# Binder side chains at a mixed surface of autophagy-related protein 101

A binder at this site had to cover exposed hydrophobic side chains while accommodating the polar groups and loop backbone beside them. The target was autophagy-related protein 101 from leotiomyceta, and the binder was a helical miniprotein of 90 residues. All structures and binding effects described here were computed, not measured.

Target sequence: MAMEQRRPPEYIIEVYADPSSLKDVMRGILHTIFFHRFFPSIRPKTRDVLDLCLPFVEEPELETMIDQRTAALVRQLDTSSDMGMRSTGVRGLMAVQFFEKKRRKAWFTKGEEEICWEQWTLNITLATPRTESERAKVRKAMEAMLLKAAMRIVTTVNTHKDHIPPITTIDSNPFPYQIIINPKDNGWGARMGIF

Starting binder: SELEKIKDEFSKLFEELAEKTEKMSTEDQQEVLTLLLKIDYVLKQEREEDAREYREYIIDKTEKFAPEFRERAEELINRLISYAKRREEQ

Structure prediction before any mutation:
């Protein structure tokens, strides 16, 4: 029972951003994912990111976690850049996981298990433009990337919904979630590198 | 159920619209993204007020980018409105 032999669906989003935009880009992507996987229904809000109007989840605890995790990612990538890795590029990895709580058998009551039913993996490539001309080209590339990412998220959530666990609550989000920076997962990380 | 059928047919329309964007300009793709987000929002909320608010937008933009699907989109949004109204009156 404690051992899972099947991996949950994993969706991969390629992210490209410069240091000054990385926080806003990641916040936009994360809010778009959470908007479609945060239950029950939430009041619609939107926010512009690189001239795209994207969904925004107005939930204080989630907003705080997203802000904290994106800030931590930015700090981590700044440290890597300072170590002189400019010629090879700076890459980051962020995972978003959604869980369901399951009870164990009544005669052995060690509490609840959390079972992951979906993961999003964000592969981040950090651009390092040095001239104003390069910054303009990177800006256009980021806008195109964000549009592609948002489109992939929207089509993915609409197409892949049969695996979502039953929802038995009315007034709160039933699914625990976490956001992980640079997860050390040989199987999942290696699969991303094969593309 | 009637709602599940409406959602399944909308999901198929949604996928067909998304496939057409691959050959569009960046500007048109941005407009289609907005359309798809509004469709997904309406389907998730299942409320008459939301469906009525976005009805004309969904129909007009579907006609603009995939005219062959205009009648289908109109029928589906009208069915959703009717379903949501009946549910809310109970």
């Amino acid at each position: 029972m404690a051992m899972e032999q099947r991996r949950p669906p994993e969706y991969i989003i390629e992210v490209y951003a410069d240091p000054s935009s990385l926080k806003d880009v990641m916040r936009g992507i994360l809010h778009t994912i959470f908007f479609h996987r945060f239950f029950p229904s939430i009041r619609p809000k939107t926010r512009d990111v690189l001239d795209l109007c994207l969904p925004f989840v107005e939930e204080p605890e989630l907003e705080t976690m997203i802000d904290q995790r994106t800030a931590a990612l930015v700090r981590q990538l700044d440290t890597s850049s300072d170590m002189g890795m400019r010629s090879t590029g700076v890459r980051g990895l962020m995972a978003v996981q959604f869980f369901e709580k399951k009870r164990r058998k009544a005669w052995f009551t060690k509490g609840e298990e959390e079972i992951c039913w979906e993961q999003w993996t964000l592969n981040i490539t950090l651009a390092t433009p040095r001239t104003e001309s390069e910054r303009a080209k990177v800006r256009k590339a980021m806008e195109a990337m964000l549009l592609k990412a948002a489109m992939r998220i929207v089509t993915t959530v609409n197409t892949h919904k049969d695996h979502i666990p039953p929802i038995t609550t009315i007034d709160s989000n039933p699914f625990p979630y976490q956001i992980i920076i640079n997860p050390k997962d040989n199987g999942w990380g290696a699969r991303m590198g094969i593309f | 159920s009637e709602l599940e059928k409406i959602k399944d047919e909308f999901s198929k329309l949604f996928e067909e619209l998304a496939e057409k964007t691959e050959k569009m300009s960046t500007e048109d793709q941005q407009e289609v993204l907005t359309l798809l987000l509004k469709i997904d929002y309406v389907l998730k909320q299942e409320r008459e007020e939301d469906a009525r608010e976005y009805r004309e937008y969904i129909i007009d933009k579907t006609e603009k980018f995939a005219p062959e699907f205009r009648e289908r989109a109109e029928e589906l949004i009208n069915r959703l409105i009717s379903y949501a109204k009946r549910r809310e009156e109970q």

Each step edited the running best, initially the starting binder, and was compared with it.

## Helix 2 near target L147

Step 1 changed L to F at position 33, and the predicted effect was negative. The leucine had rested against target L147, A150 and M151, whereas the variant could not be placed reliably. A rigid aromatic ring may have been too bulky for this patch.

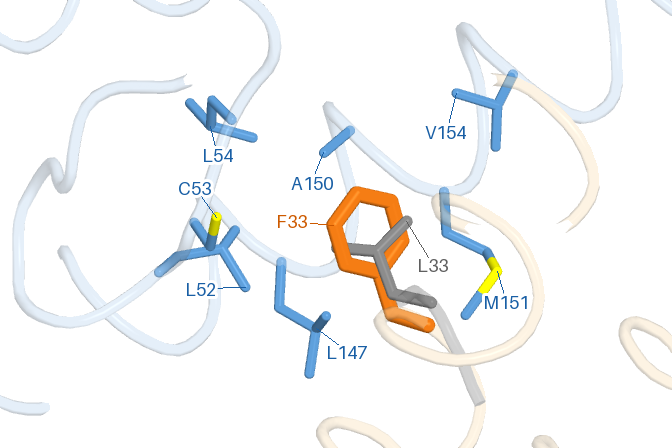
L to F at position 33, with the old side chain in gray, the new in orange, and target residues including L147, A150 and M151 in blue. Only one of the repeated predictions is pictured each time, with dashes for its possible hydrogen bonds; the discussion ignores those that don't recur across predictions.

Step 2, Q to Y at position 29, gave a predicted loss. The glutamine had lain against target L147. No dependable binding arrangement emerged with tyrosine, so crowding by its ring was only a possible explanation.

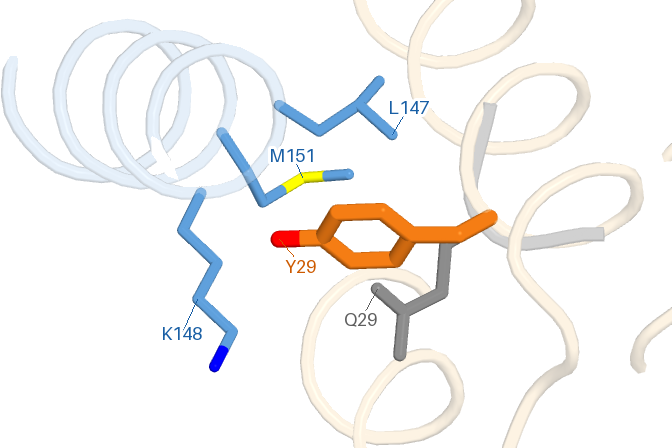
Q to Y at position 29, beside target L147, K148 and M151.

## Along the target helix from M151 to T159

Step 3 changed E to L at position 15 and produced a large predicted gain. The glutamate had hydrogen-bonded to target T159, while leucine leaned on target T155. Binder L36 also gained contact with target M151, and binder D40 a hydrogen bond to target N158. Removing a charge that was costly to shield from water may have helped. This variant became the running best.

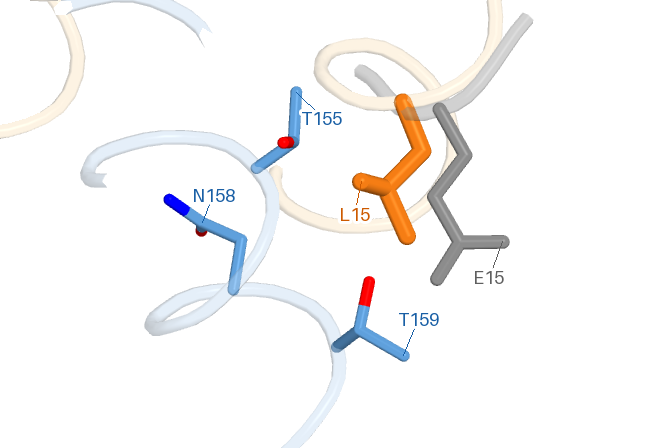
E to L at position 15, with target T155, N158 and T159.

For step 4, D to T at position 40, the predicted effect was negative. Both residues touched target H36 and hydrogen-bonded to target N158, so their own contacts did not explain it. Elsewhere, binder L15 moved from target T155 to T159, and binder L36 from target M151 to V154. Threonine's branching near the backbone may have sat poorly at this point in helix 2.

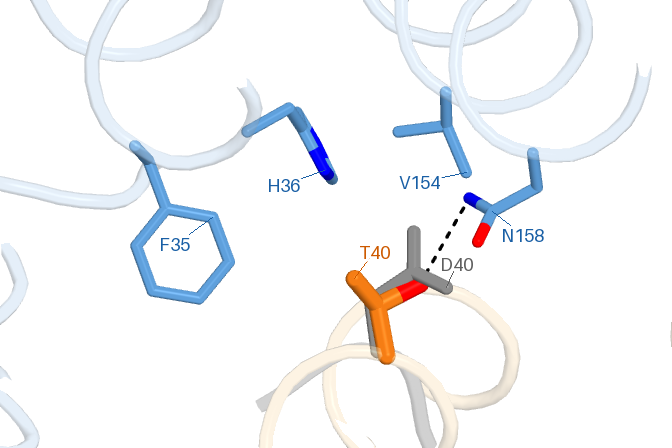
D to T at position 40, near target H36 and N158.

Step 5 combined T to S at position 21 with K to R at position 38, for a predicted gain. Serine only grazed target M151, which threonine had rested against. Arginine brushed target T46, where lysine had lacked a steady partner. These faint contacts did not explain the gain, and neither edit could be credited alone. Both were carried forward.

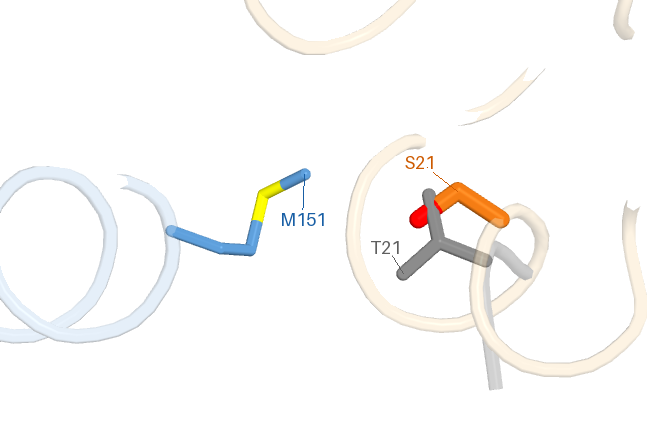
T to S at position 21, beside target M151.

In step 6, F to I at position 14 had a positive predicted effect and joined the running best. Phenylalanine had covered target V154 and N158, while isoleucine kept only N158. Binder S11 and L15 now also leaned on that asparagine, and binder D8 formed a salt bridge with target K161, although binder L33 lost target V154. The smaller side chain perhaps let helix 1 settle closer.

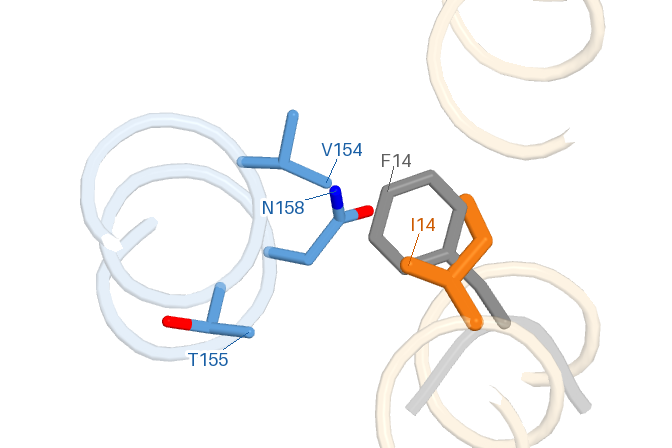
F to I at position 14, with target V154, T155 and N158.

## Helix 2 across the hydrophobic patch and adjoining loop

Step 7 changed L to E at position 33 and L to S at position 36. The predicted loss was large. Binder L33 had nestled among target L52, L147, A150 and M151; glutamate kept L147 and M151 and made a salt bridge with target K148. Position 36 traded target V154 for M151, and the binder shifted, its L37 leaving target P55. The new charge pair apparently could not repay the lost hydrophobic fit, though each edit's share was unknown.

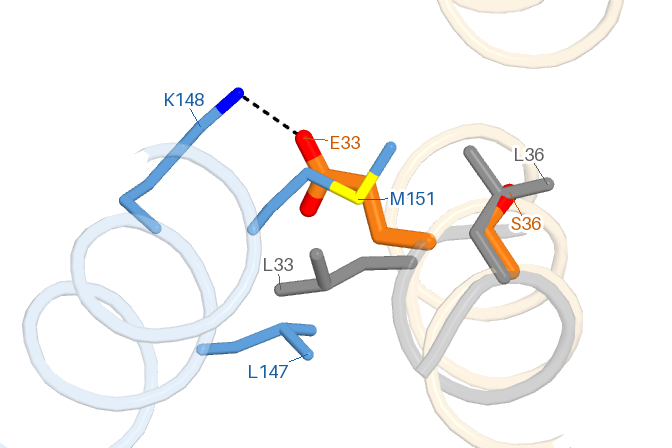
L to E at position 33 and L to S at position 36, with the old binder overlaid on the new pose near target L147, K148 and M151.

Step 8, D to W at position 40, left the prediction about the same. Aspartate's hydrogen bonds to target H36 and N158 gave way to ring contacts with target F35, H36, V157 and N158, and binder S11 lost its bond to target K161. Broader surface contact plausibly offset the lost polar interactions. Aspartate stayed.

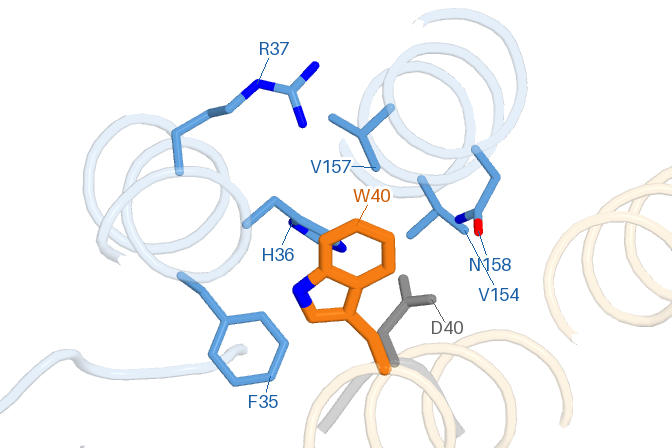
D to W at position 40, among target F35, H36, V157 and N158.

Step 9 paired L to P at position 36 with D to S at position 40, and the predicted effect was strongly negative. Proline still met target V154, as leucine had, but serine lost aspartate's hydrogen bonds and only skimmed target F35 and H36. Proline lacks the backbone NH that a helix relies on and may have distorted helix 2, though this step alone could not separate the edits.

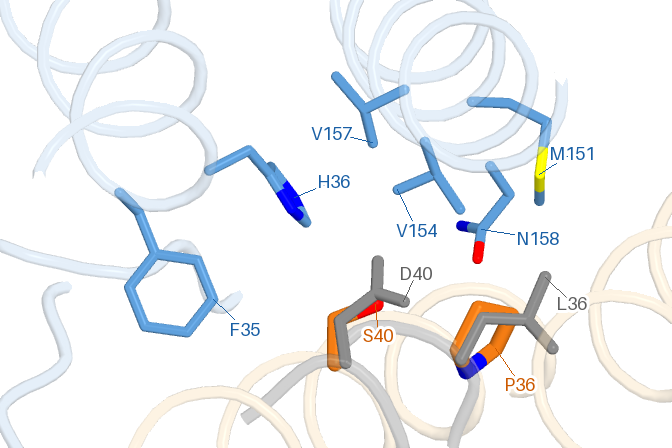
L to P at position 36 and D to S at position 40, near target F35, H36, V154 and N158.

In step 10, D to S at position 40 and Y to V at position 54 were together neutral in the prediction and were not kept. Here serine preserved the hydrogen bonds to target H36 and N158. Valine, on helix 3, gave up tyrosine's glancing contact with target P44. Serine's acceptability here pointed to proline as the likelier cause of the previous loss.

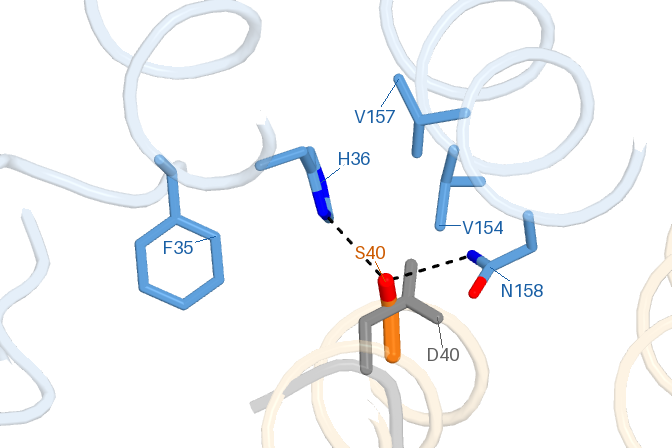
D to S at position 40, with target F35, H36 and N158.

Step 11, K to R at position 44, brought no clear predicted change. Lysine had hydrogen-bonded to the backbone of target F38. Arginine kept that bond, added the backbone of target F35 and lay against target I42. Either long, positive donor seemed to suit the backbone carbonyls, and lysine remained.

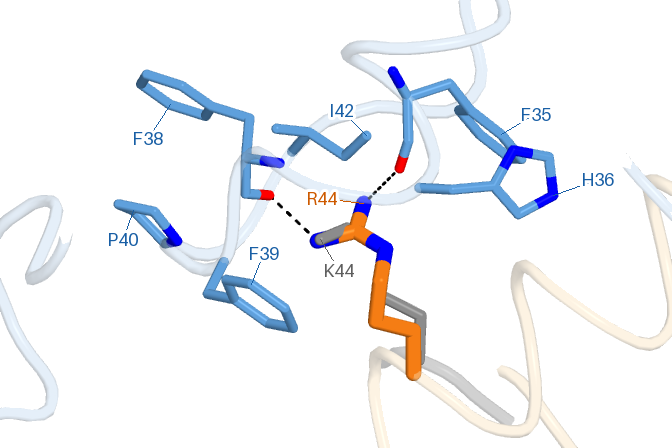
K to R at position 44, beside target F35, F38 and I42.

## Helix 1 and the rim near target D51

Step 12 changed I to V at position 14, with a neutral predicted effect. Valine preserved the contact with target N158, suggesting that a compact aliphatic group sufficed. A hydrogen bond also appeared between binder R47 and target S41, but the running best kept isoleucine.

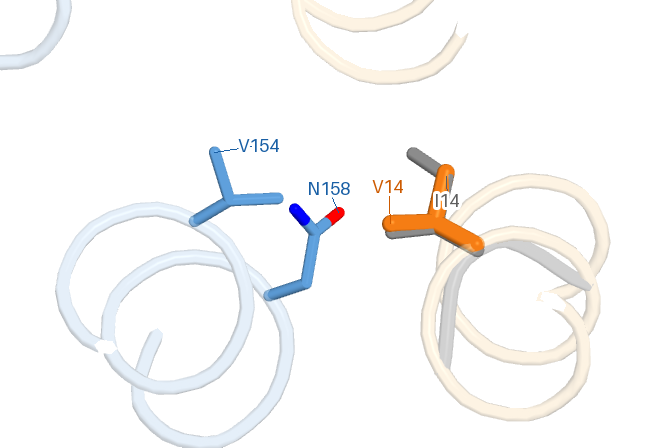
I to V at position 14, with target V154 and N158.

After step 13, T to H at position 26, the prediction was essentially level, and threonine stayed. It had scarcely reached target L147, whereas histidine rested on target E143 and L147 and hydrogen-bonded to target D51. Binder Q30 also bonded to that aspartate but left target L147. Such polar bonds may have done little more than replace bonds to water.

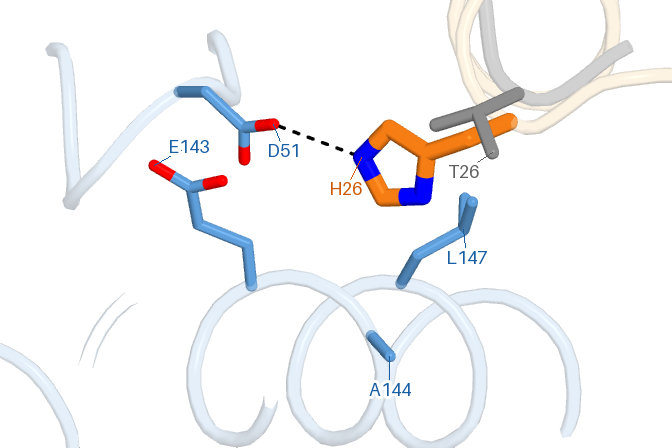
T to H at position 26, near target D51, E143 and L147.

Step 14, L to N at position 15, made little predicted difference and was not adopted. Asparagine exchanged leucine's contacts with target T155 and N158 for a hydrogen bond to target T159, the original glutamate's partner. Since a neutral polar residue matched leucine, the gain in step 3 probably owed more to removing glutamate than to adding hydrophobic surface.

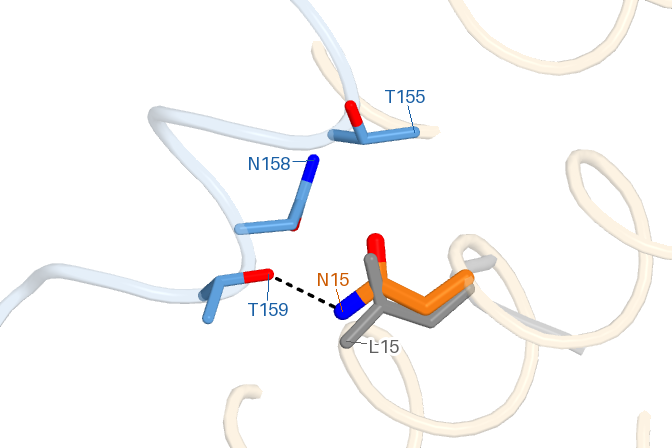
L to N at position 15, with target T155, N158 and T159.

In step 15, Q to K at position 30 yielded neither a predicted gain nor a loss. Lysine retained glutamine's contacts with target L52 and L147 and added a salt bridge to target D51. Water may have weakened that pairing, and glutamine was retained.

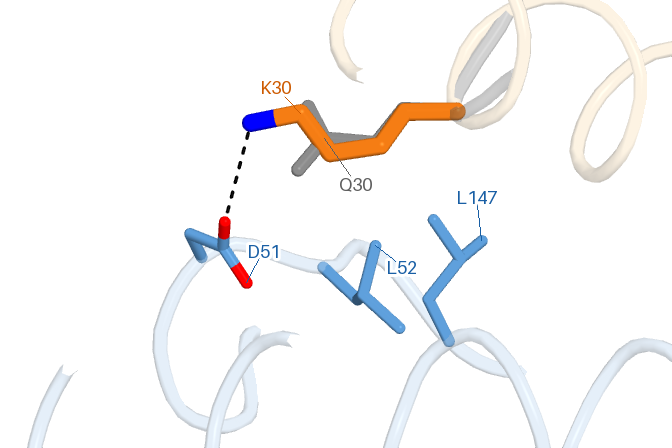
Q to K at position 30, beside target D51, L52 and L147.

Step 16 joined Q to M at position 30 with L to F at position 36, and the predicted effect was neutral. Methionine met target L52 and L147 as glutamine had, while phenylalanine kept target V154 and added M151. The extra hydrophobic surface appeared to fit without helping, and neither edit was carried forward.

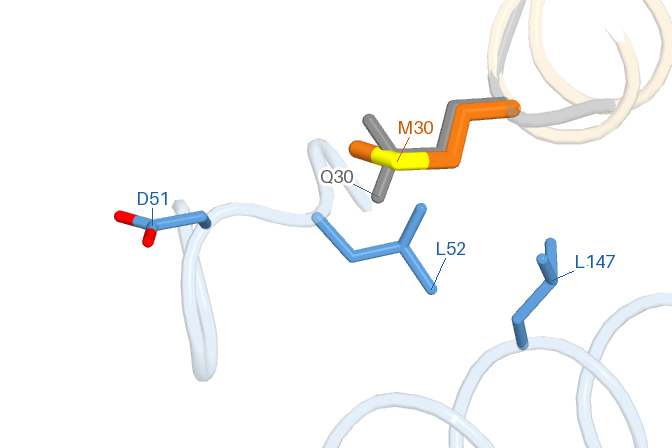
Q to M at position 30, with target D51, L52 and L147.

## Around target K161 and V154

Step 17 changed D to E at position 8 with no appreciable predicted effect, so aspartate stayed. Its salt bridge with target K161 vanished in the variant, where glutamate found no lasting partner. The bridge was perhaps dispensable, or was offset by a new hydrogen bond from binder R47 to target S41.

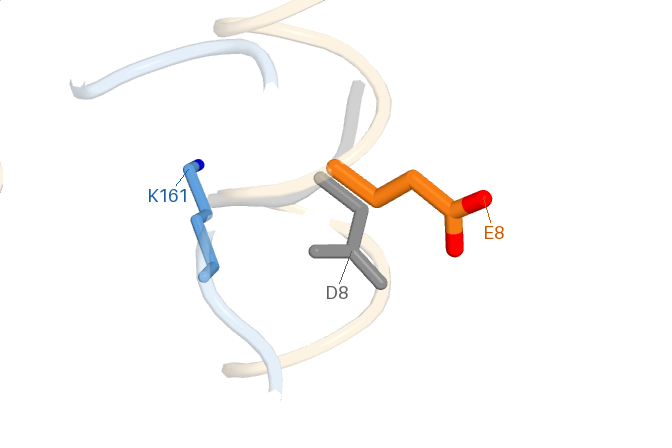
D to E at position 8, near target K161.

Step 18, L to R at position 36 with L to Y at position 37, led to a large predicted loss. Arginine kept target V154 and hydrogen-bonded to target T155. Tyrosine kept target P55 and V154 and reached target T32, H36 and L54. However, binder D40 lost its hydrogen bond to target H36, and binder S11 no longer leaned on target N158. The two larger, more polar side chains may together have crowded a region suited to leucine.

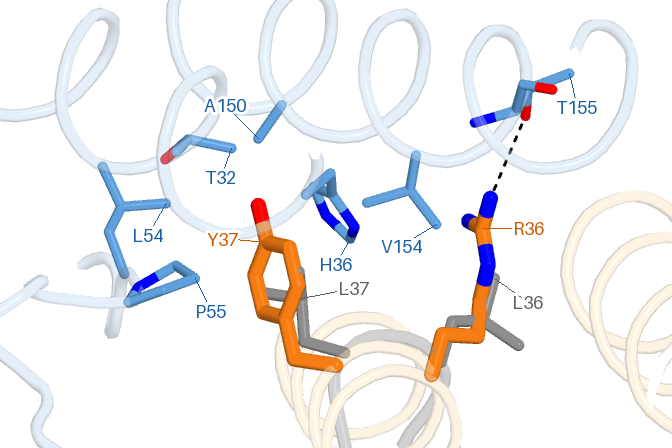
L to R at position 36 and L to Y at position 37, among target H36, P55, V154 and T155.

## The whole interface

The overall best design came from step 6, with a large predicted gain over the start. It carried F to I at position 14, E to L at position 15, T to S at position 21 and K to R at position 38.

Final binder: SELEKIKDEFSKLILELAEKSEKMSTEDQQEVLTLLLRIDYVLKQEREEDAREYREYIIDKTEKFAPEFRERAEELINRLISYAKRREEQ

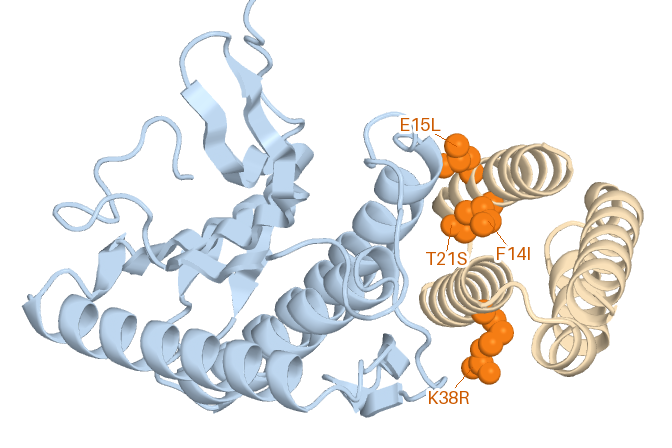
The final complex, with the target in pale blue, the binder in pale orange, and side chains that differ from the start as orange spheres.

The predictions favored a hydrophobic center of binder L33, L36 and L37 over target L52, P55, L147, A150, M151 and V154, flanked by binder Q29 and Q30. On helix 1, they favored a compact aliphatic residue at position 14 and an uncharged one at 15. Binder position 40 accepted aspartate, tryptophan or, in one pairing, serine beside target H36 and N158, and position 44 accepted lysine or arginine against the target backbone. Binder S11, Y41 and Q45 also made interface contacts but were never varied.

The predictions disfavored phenylalanine at binder position 33, tyrosine at 29, glutamate at 15 and threonine at 40, as well as the paired edits that put charge, polar groups or proline among the central leucines. Extra hydrogen bonds or salt bridges at the rim brought no clear predicted gain.